Researcher: The target is a cyanobacterial 1,4-dihydroxy-2-naphthoyl-CoA hydrolase: MSFTYNRTVRFQDTDAAGVVYFANVLGICHEAYEESLEASSINLKDFFTNPSVAFPIVHASVDFLRPMFVGDKLLISLIPQKIGVEKFEITYEVTVAEVVVAKAITRHVCIDASSRSKQELPDEIVQWLETNRRDAEGAERRRSREIM

The starting design is a 70-residue minibinder: MRLLRSEQVGDYLVEIWQDGEDIIAVITYIEDPELNVIIKYRNEEMYKKHEPRLFNEGDLVELFDWRRAQ

Computed backbone of the complex, before any changes:
């Protein structure tokens, strides 16, 4: 199965309009990304404070299909995919009661943390990408068989 | 697609496009356009709720600080 993360929308996630603001959607998706790294035994402190390598987000997109309100029980699924020797993307799908309410994409570039030059993805990250891609492919094959 | 609004807000170029009923906000860091965020709203009502923050420099700075490893 693709990696999933359960998250209840809290009051602090909503704005004056009573709905989740787009930056908060990206923040919630980032929680799922962190949980996925940790599930693959990647230590988050070591990862995000590494003095040699970093994976900044250079592009994000969010597609709002329906508003999200405090108390909504979100299920966030993510599928990471290598898109180059130094880049990967994560595709997120956010559902409430089996209805897709938002989709997001983040693009990450591996850089030398000091020079900020692009560099090749380390093996640990390639393994994380492959593990999560294989799990997502298994889920897709099962869904295709169920449609027919 | 039709451009509705284009404005520089601090170090960012904010463009609002209409594509049918969809409103698309494209926000680009001027000095490195590879750094960008795209938000798609299904209608004008959804967009209008967020519009003030899309044109607020502090909110854009926070948006681009995605708690990423630098």
């Amino acid at each position: 199965m693709s990696f999933t993360y359960n998250r209840t929308v809290r009051f602090q996630d909503t704005d004056a309009a009573g709905v989740v603001y787009f930056a908060n959607v990206l923040g919630i998706c980032h929680e799922a990304y962190e949980e996925s790294l940790e599930a693959s035994s990647i230590n988050l402190k070591d990862f995000f404070t590494n003095p040699s390598v970093a994976f900044p987000i250079v592009h994000a997109s969010v597609d709002f299909l329906r508003p999200m309100f405090v108390g909504d029980k979100l299920l966030i699924s993510l599928i990471p995919q290598k898109i180059g020797v130094e880049k990967f993307e994560i595709t997120y799908e956010v559902t409430v009661a089996e209805v897709v309410v938002a989709k997001a994409i983040t693009r990450h570039v591996c850089i030398d943390a000091s020079s900020r030059s692009k560099q090749e993805l380390p093996d640990e990250i390639v393994q994380w990408l492959e593990t999560n891609r294989r799990d997502a492919e298994g889920a897709e094959r099962r869904r295709s068989r169920e449609i027919m | 697609m039709r451009l509705l609004r284009s404005e520089q807000v601090g170090d960012y170029l904010v463009e609002i496009w209409q594509d049918g009923e969809d409103i698309i906000a494209v926000i680009t860091y001027i000095e490195d356009p590879e750094l960008n965020v795209i938000i798609k709203y299904r209608n004008e009502e959804m967009y209008k709720k967020h519009e003030p923050r899309l044109f607020n420099e502090g909110d854009l700075v926070e948006l681009f600080d995605w708690r990423r490893a630098q």

How does it sit?

Modeller: All structures and outcomes here come from computational prediction, not measurement. The binder's fourth strand, Asn36 to Tyr41, pairs through backbone hydrogen bonds with the target's strand from Val58 to Phe64. Its first helix lies against the target's Tyr21, Phe22 and Phe64, and its second against Phe22, Ala23 and Ile57.

Researcher: Take L35W, R42K and M46Y. Leu35 touches the target's Val58, Arg42 forms a salt bridge with its Asp63, and Met46 rests on its Phe64.

Modeller: This variant is expected to be a weaker binder. Trp35 keeps Val58, but Lys42 loses the bridge and Tyr46 trades Phe64 for the target's Pro67. Either loss could matter.

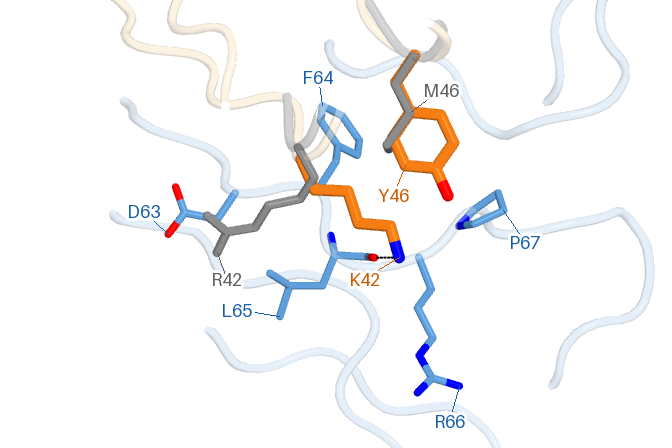
M46Y and R42K near the target's Asp63, Phe64 and Pro67, with old side chains gray, new ones orange and target residues blue. Here and below, any dashes link polar atoms that lie close in one sampled model; the text follows the consensus of the predictions, so the two can differ.

Researcher: What about R42K with E34L and L35N? Glu34 pairs with the target's Lys87, and Leu35 covers its Val58.

Modeller: Predicted affinity decreases. Both salt bridges disappear, and polar Asn35 only grazes Val58. Lys42 gains a backbone hydrogen bond to the target's Phe64, apparently too little compensation.

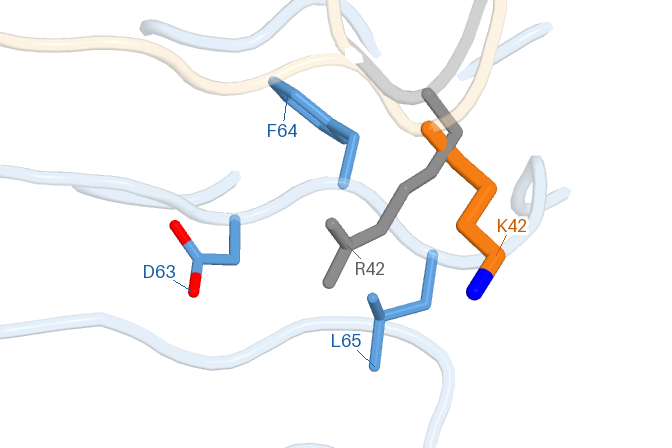
R42K beside the target's Asp63, Phe64 and Leu65.

Researcher: And E34L, H50A and Q70R? Besides Glu34's bridge, this affects His50, against the target's Tyr21, Phe22 and Phe64, and Gln70, hydrogen-bonded to its Arg116.

Modeller: The combination is predicted to be deleterious. Leu34 cannot form the bridge, little Ala50 reaches only Phe22, and Arg70 has no lasting contact. The cost may be spread over all three.

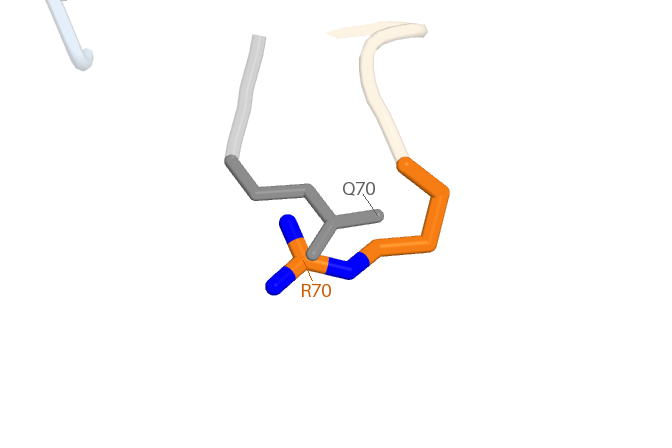
Q70R, with the old binder overlaid on the new pose and no target residue close enough to draw.

Researcher: Consider L54R, R68Y and A69N. Leu54 contacts the target's Phe22, while Arg68 and Ala69 just brush its Pro56.

Modeller: Predicted affinity is about unchanged. Arg54 gains a salt bridge to the target's Asp15, and Tyr68 and Asn69 remain peripheral. The binder's Arg42 loses its bridge and His50 some aromatic contacts, so gains and losses may cancel.

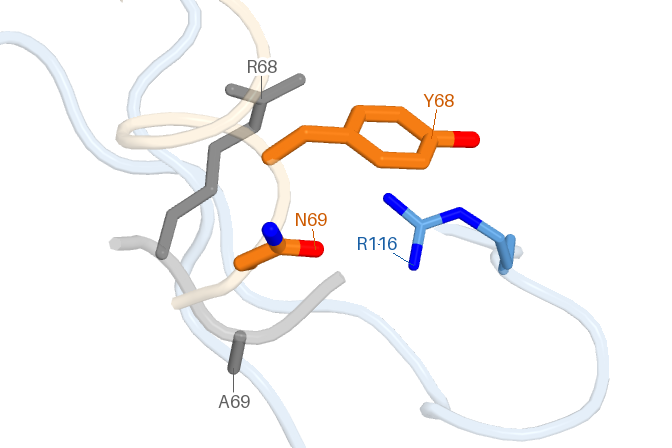
R68Y and A69N near the target's Arg116, with the old binder overlaid on the new pose.

Researcher: How do K40E, H50Y and Q70W fare? Lys40 lies along the target's Asp63, His50 among its aromatic rings, and Gln70 at its Arg116.

Modeller: They come out behind in the prediction. Glu40 keeps the strand pairing but puts negative charge beside Asp63, a likely repulsion. Tyr50 shifts from Tyr21 and Phe64 toward the target's Val19 and Val20, and Trp70 loses the hydrogen bond.

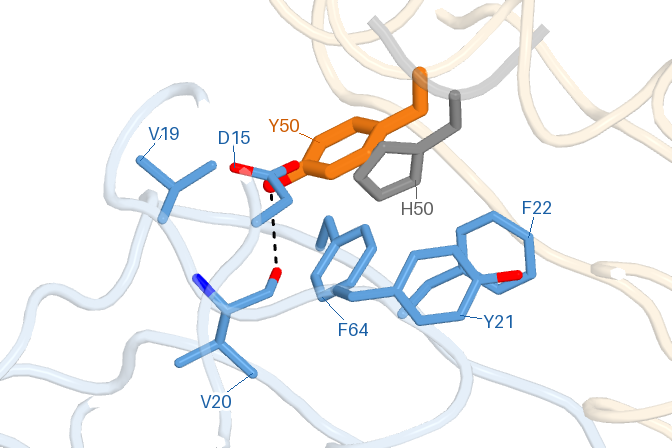
H50Y among the target's Val19, Val20, Tyr21, Phe22 and Phe64.

Researcher: Suppose E34R replaces the partner of the target's Lys87, and L63R the leucine against its Phe22 and Ala23.

Modeller: A weaker binder is expected. Arg34 sits near the target's similarly charged Lys118, and Arg63 leaves Phe22, whose nonpolar surface probably suits a charged group poorly. The binder's Arg42 also loses its bridge.

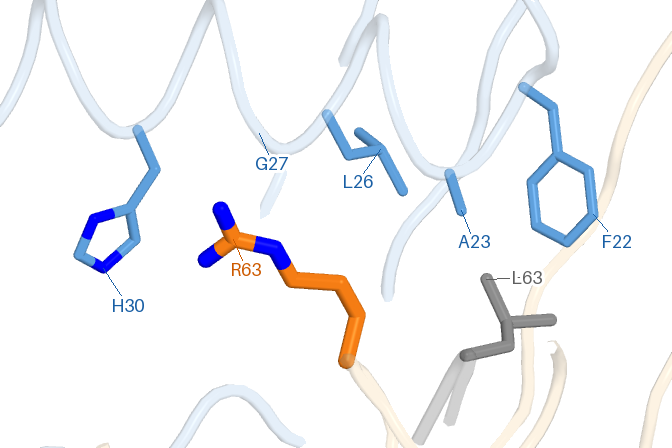
L63R near the target's Phe22, Ala23, Leu26 and Gly27.

Researcher: What of Y41W and R53G? Tyr41 leans on the target's Phe64, and Arg53 on its Tyr21.

Modeller: The pair is predicted to be neutral. Trp41 preserves the aromatic contact. Gly53 loses Tyr21, but the binder's Leu54 picks it up, perhaps filling in.

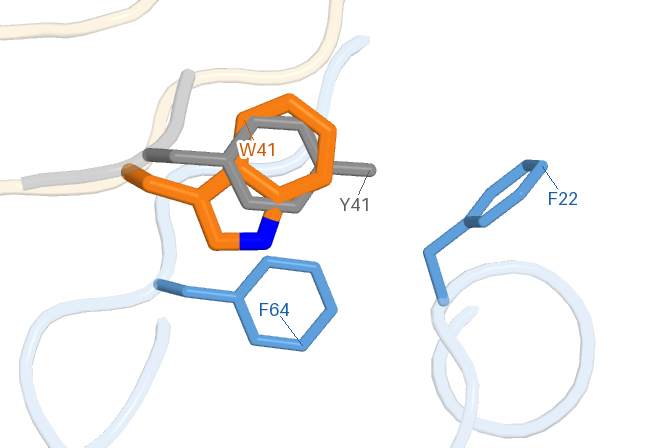
Y41W beside the target's Phe22 and Phe64.

Researcher: Take I38L and A69G. Ile38 lies across the target's His59 and Ser61, and Ala69 skims its Phe55 and Pro56.

Modeller: They come out level in the prediction. Leu38 loses His59 but keeps Ser61 and the backbone pairing, which may matter more than side-chain shape. Gly69 stays marginal.

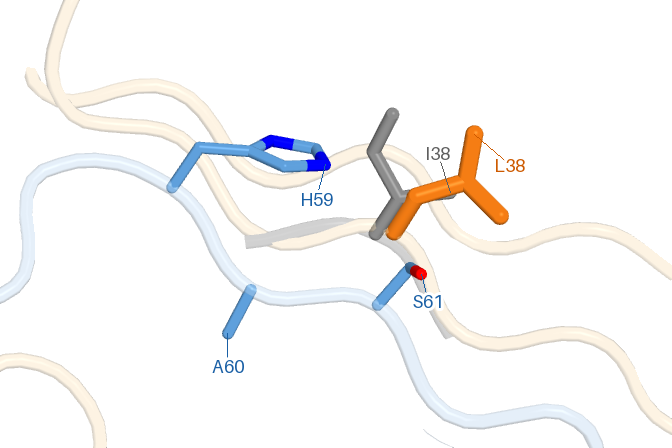
I38L over the target's His59, Ala60 and Ser61.

Researcher: And N36V, I38Y and H50F? Asn36 hydrogen-bonds to the target's His59, Ile38 touches that same residue, and His50 meets its aromatic cluster.

Modeller: Predicted affinity decreases sharply, and the binder has no reliable placement, so contacts cannot explain it. Losing polar groups at 36 and 50, or adding bulk at 38, are only possibilities.

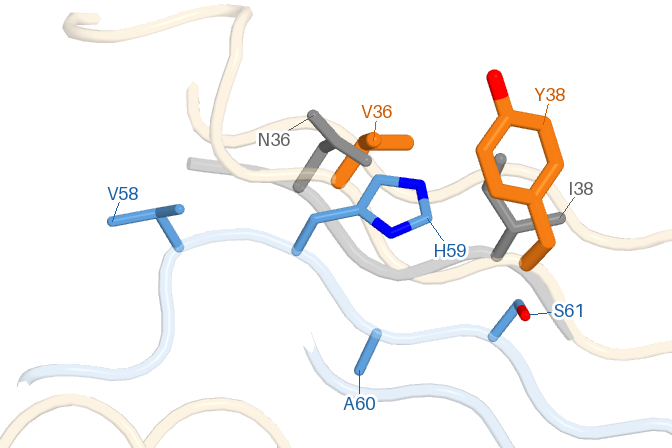
I38Y and N36V near the target's strand from Val58 to Ser61.

Researcher: What about N36F and W66L? Asn36 also bonds to the backbone of the target's Val58 and Ala60, and Trp66 covers its Ile57 and Ala60.

Modeller: These substitutions are predicted to be deleterious. Phe36 rests against His59 but loses the hydrogen bonds to it and Val58. Smaller Leu66 trades Ala60 for the target's Leu26. Fraying of the strand pairing is one plausible cause.

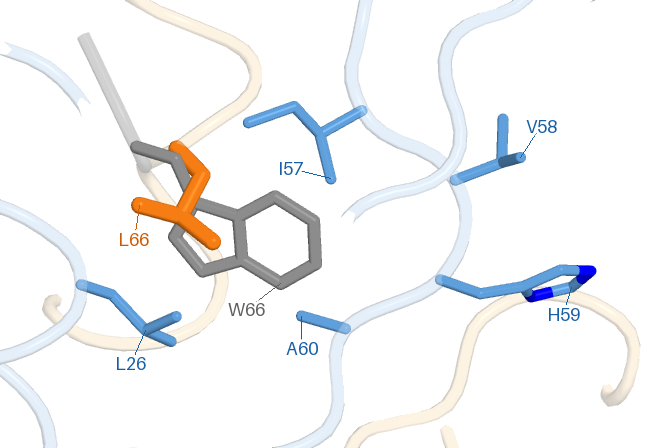
W66L near the target's Leu26, Ile57 and Ala60.

Researcher: Consider L63H and R68L. Leu63 sits against the target's Phe22 and Ala23, and Arg68 hardly reaches its Pro56.

Modeller: This variant is expected to be a much stronger binder and becomes the working design. His63 keeps both contacts, while Leu68 settles against the target's Ile57 and Val58. The binder's Val37 also gains Phe22. Better burial of nonpolar surface is a likely reason, though neither substitution is isolated.

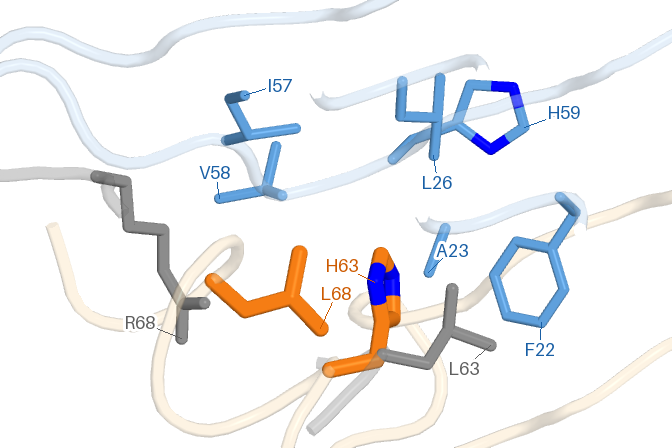
R68L and L63H near the target's Phe22, Ala23, Ile57 and Val58, with the old binder overlaid on the new pose.

Researcher: From there, what do R42V and L68K do? Arg42 bridges to the target's Asp63, and Leu68 has those Ile57 and Val58 contacts.

Modeller: They come out far behind in the prediction. Val42 bonds to the backbone of the target's Phe64 but cannot form a salt bridge, and Lys68 makes no stable contact. Losing a charge pair and a hydrophobic contact together probably explains the drop.

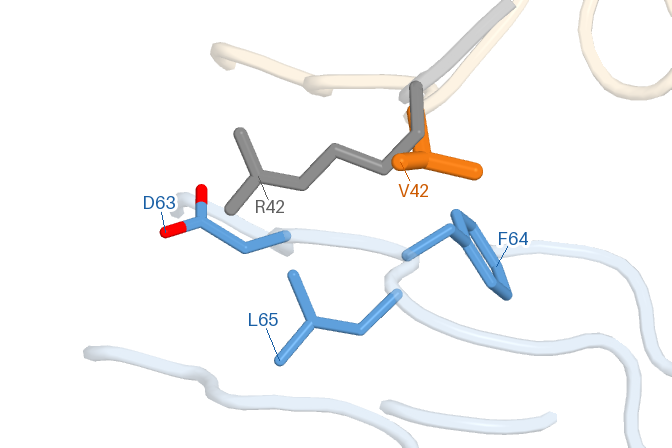
R42V beside the target's Asp63, Phe64 and Leu65.

Researcher: And L35K, I39T and H63M? Leu35 touches the target's Val58, Ile39 its Phe22 and Phe64, and His63 its Phe22 and Ala23.

Modeller: A much weaker binder is expected. Lys35 brings positive charge near the target's Arg116, Thr39 puts a hydroxyl against two phenylalanines, and Met63 loses Ala23. The binder's Arg42 loses its bridge too. Repulsion and buried polarity could both contribute.

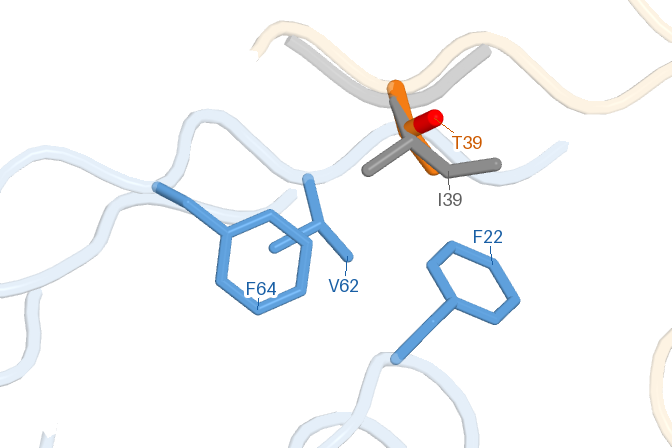
I39T near the target's Phe22, Val62 and Phe64.

Researcher: Take I38V, I39V and K40R, all in the paired strand. The old side chains meet the target's His59, its two phenylalanines and its Asp63, respectively.

Modeller: Predicted affinity holds roughly steady. Val38 loses His59, but Val39 and Arg40 keep their predecessors' contacts, and the backbone bonds persist. The strand seems to tolerate substitutions that preserve chemical character.

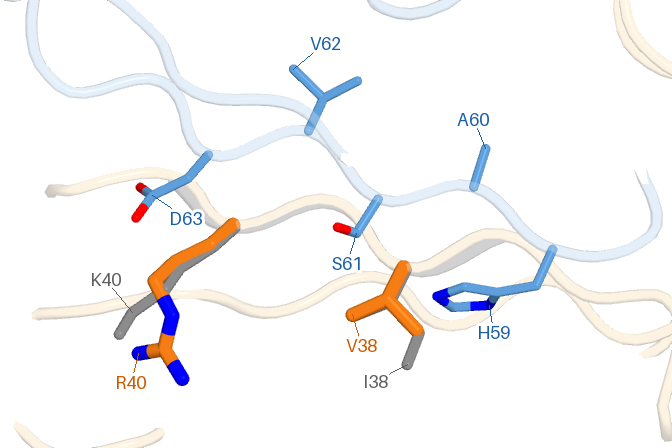
I38V and K40R along the target's strand from His59 to Asp63.

Researcher: What about I38V with L54R? Ile38 touches the target's His59, and Leu54 now contacts both its Tyr21 and Phe22.

Modeller: This pair is predicted to be strongly deleterious. Val38 trades His59 for the target's Ser61. Arg54 bridges to its Asp15 but leaves Phe22, as does the binder's Val37. Uncovering that ring may hurt, although the binder's Phe55 moves onto it. Both substitutions appeared in neutral variants, so context seems important, and the contacts hardly explain so large a drop.

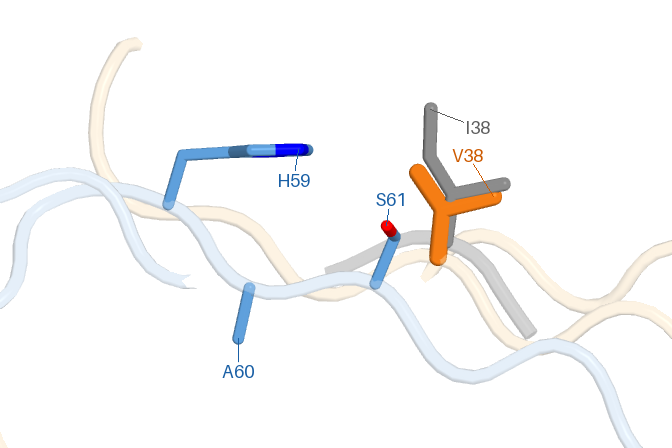
I38V over the target's His59, Ala60 and Ser61.

Researcher: Consider K49D, H50Q and R67M. Lys49 touches the target's Val19, and His50 its Val19, Tyr21 and Phe64. Arg67 contacts its Leu26 and hydrogen-bonds to the backbones of Leu26 and Ile57.

Modeller: Predicted affinity increases greatly, making this the working design. Asp49 touches the target's Ala17, and Gln50 hydrogen-bonds to the backbone of its Val20 and Phe22. Met67 keeps the Ile57 bond and lies along Ile57, Val58 and His59, while the binder's His63 and Trp66 take up Leu26. An amide satisfying backbone groups and a flexible nonpolar chain covering the strand may both help.

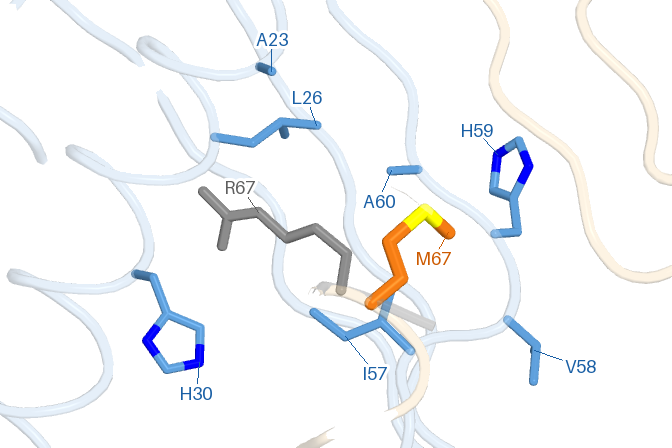
R67M among the target's Leu26, Ile57, Val58 and His59.

Researcher: How about I39V, M67K and L68F? Ile39 contacts the target's Phe22, Val62 and Phe64, Met67 lines its strand, and Leu68 now only skims its Pro56, Ile57 and Arg116.

Modeller: The variant comes out far behind in the prediction. Val39 loses Val62, and Lys67 gives up Val58, His59 and the backbone bond. Phe68 reaches Ile57 and Val58, but the binder's Trp66 loses Leu26 and Ile57. Since I39V appeared in a neutral variant, disruption of the second helix's packing seems the likelier cause.

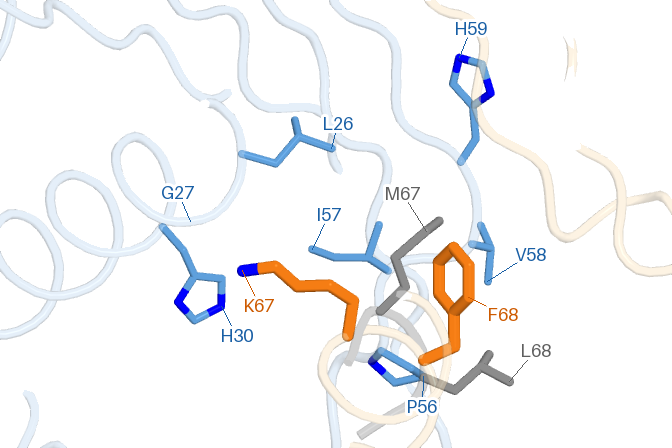
M67K and L68F near the target's Leu26, Ile57, Val58 and His59.

Researcher: And E34P, M67F and Q70Y? Glu34 now has only glancing contacts, Met67 spans the target's Ile57 to His59, and Gln70 hydrogen-bonds to its His30.

Modeller: A far weaker binder is expected. Pro34 stays peripheral, Phe67 swaps Val58 and His59 for the target's Leu26, and Tyr70 leaves His30 for its Phe48 and Phe55. The binder's Val37 loses Phe22, and Ile39 loses Phe64, suggesting that the bulky rings shift the whole interface.

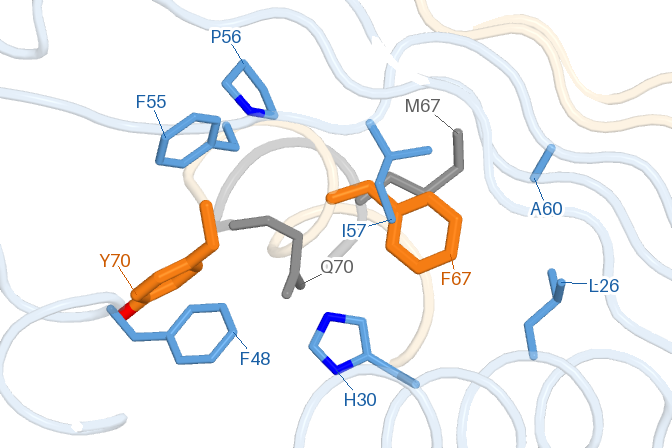
M67F and Q70Y near the target's Leu26, His30, Phe48, Phe55 and Ile57.

Researcher: Which design is best overall?

Modeller: The one carrying K49D, H50Q, L63H, R67M and R68L. It has a confidently modelled interface and is expected to be a much stronger binder than the start.

Its sequence is: MRLLRSEQVGDYLVEIWQDGEDIIAVITYIEDPELNVIIKYRNEEMYKDQEPRLFNEGDLVEHFDWMLAQ

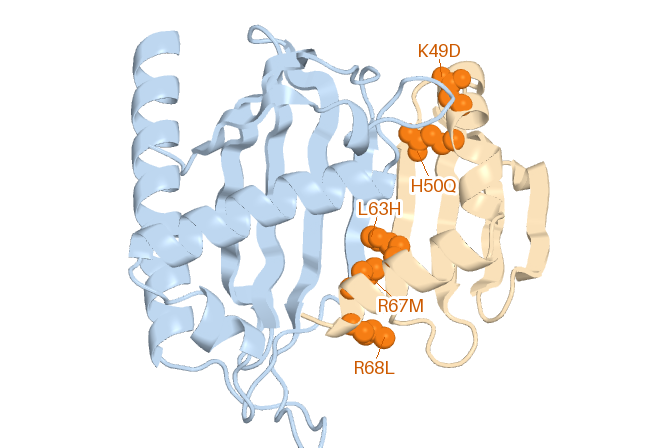
The final complex, with the target pale blue, the binder pale orange and the substituted side chains as orange spheres.

Researcher: So what does this target want?

Modeller: The predictions favor a strand paired with the target's Val58 to Phe64. Binder Asn36 bonds to the target's His59, nonpolar Val37 and Ile39 cover its Phe22, and positively charged Lys40 and Arg42 flank its Asp63.

In the binder's helices, they favor glutamine at 50 for the target's backbone at Val20 and Phe22, and leucine at 54 and histidine at 63 against Phe22. Trp66 and Met67 cover the target's Leu26 and Ile57 to His59, and Gln70 bonds to its His30. Leucine is favored at 68, though its contacts are slight in the final model.

They disfavor variants that bring like charges together, put lysine at binder positions 67 or 68, add a hydroxyl at 39, or place aromatic rings at 50, 67 or 70. Because the substitutions came in groups, each single-position preference remains an inference.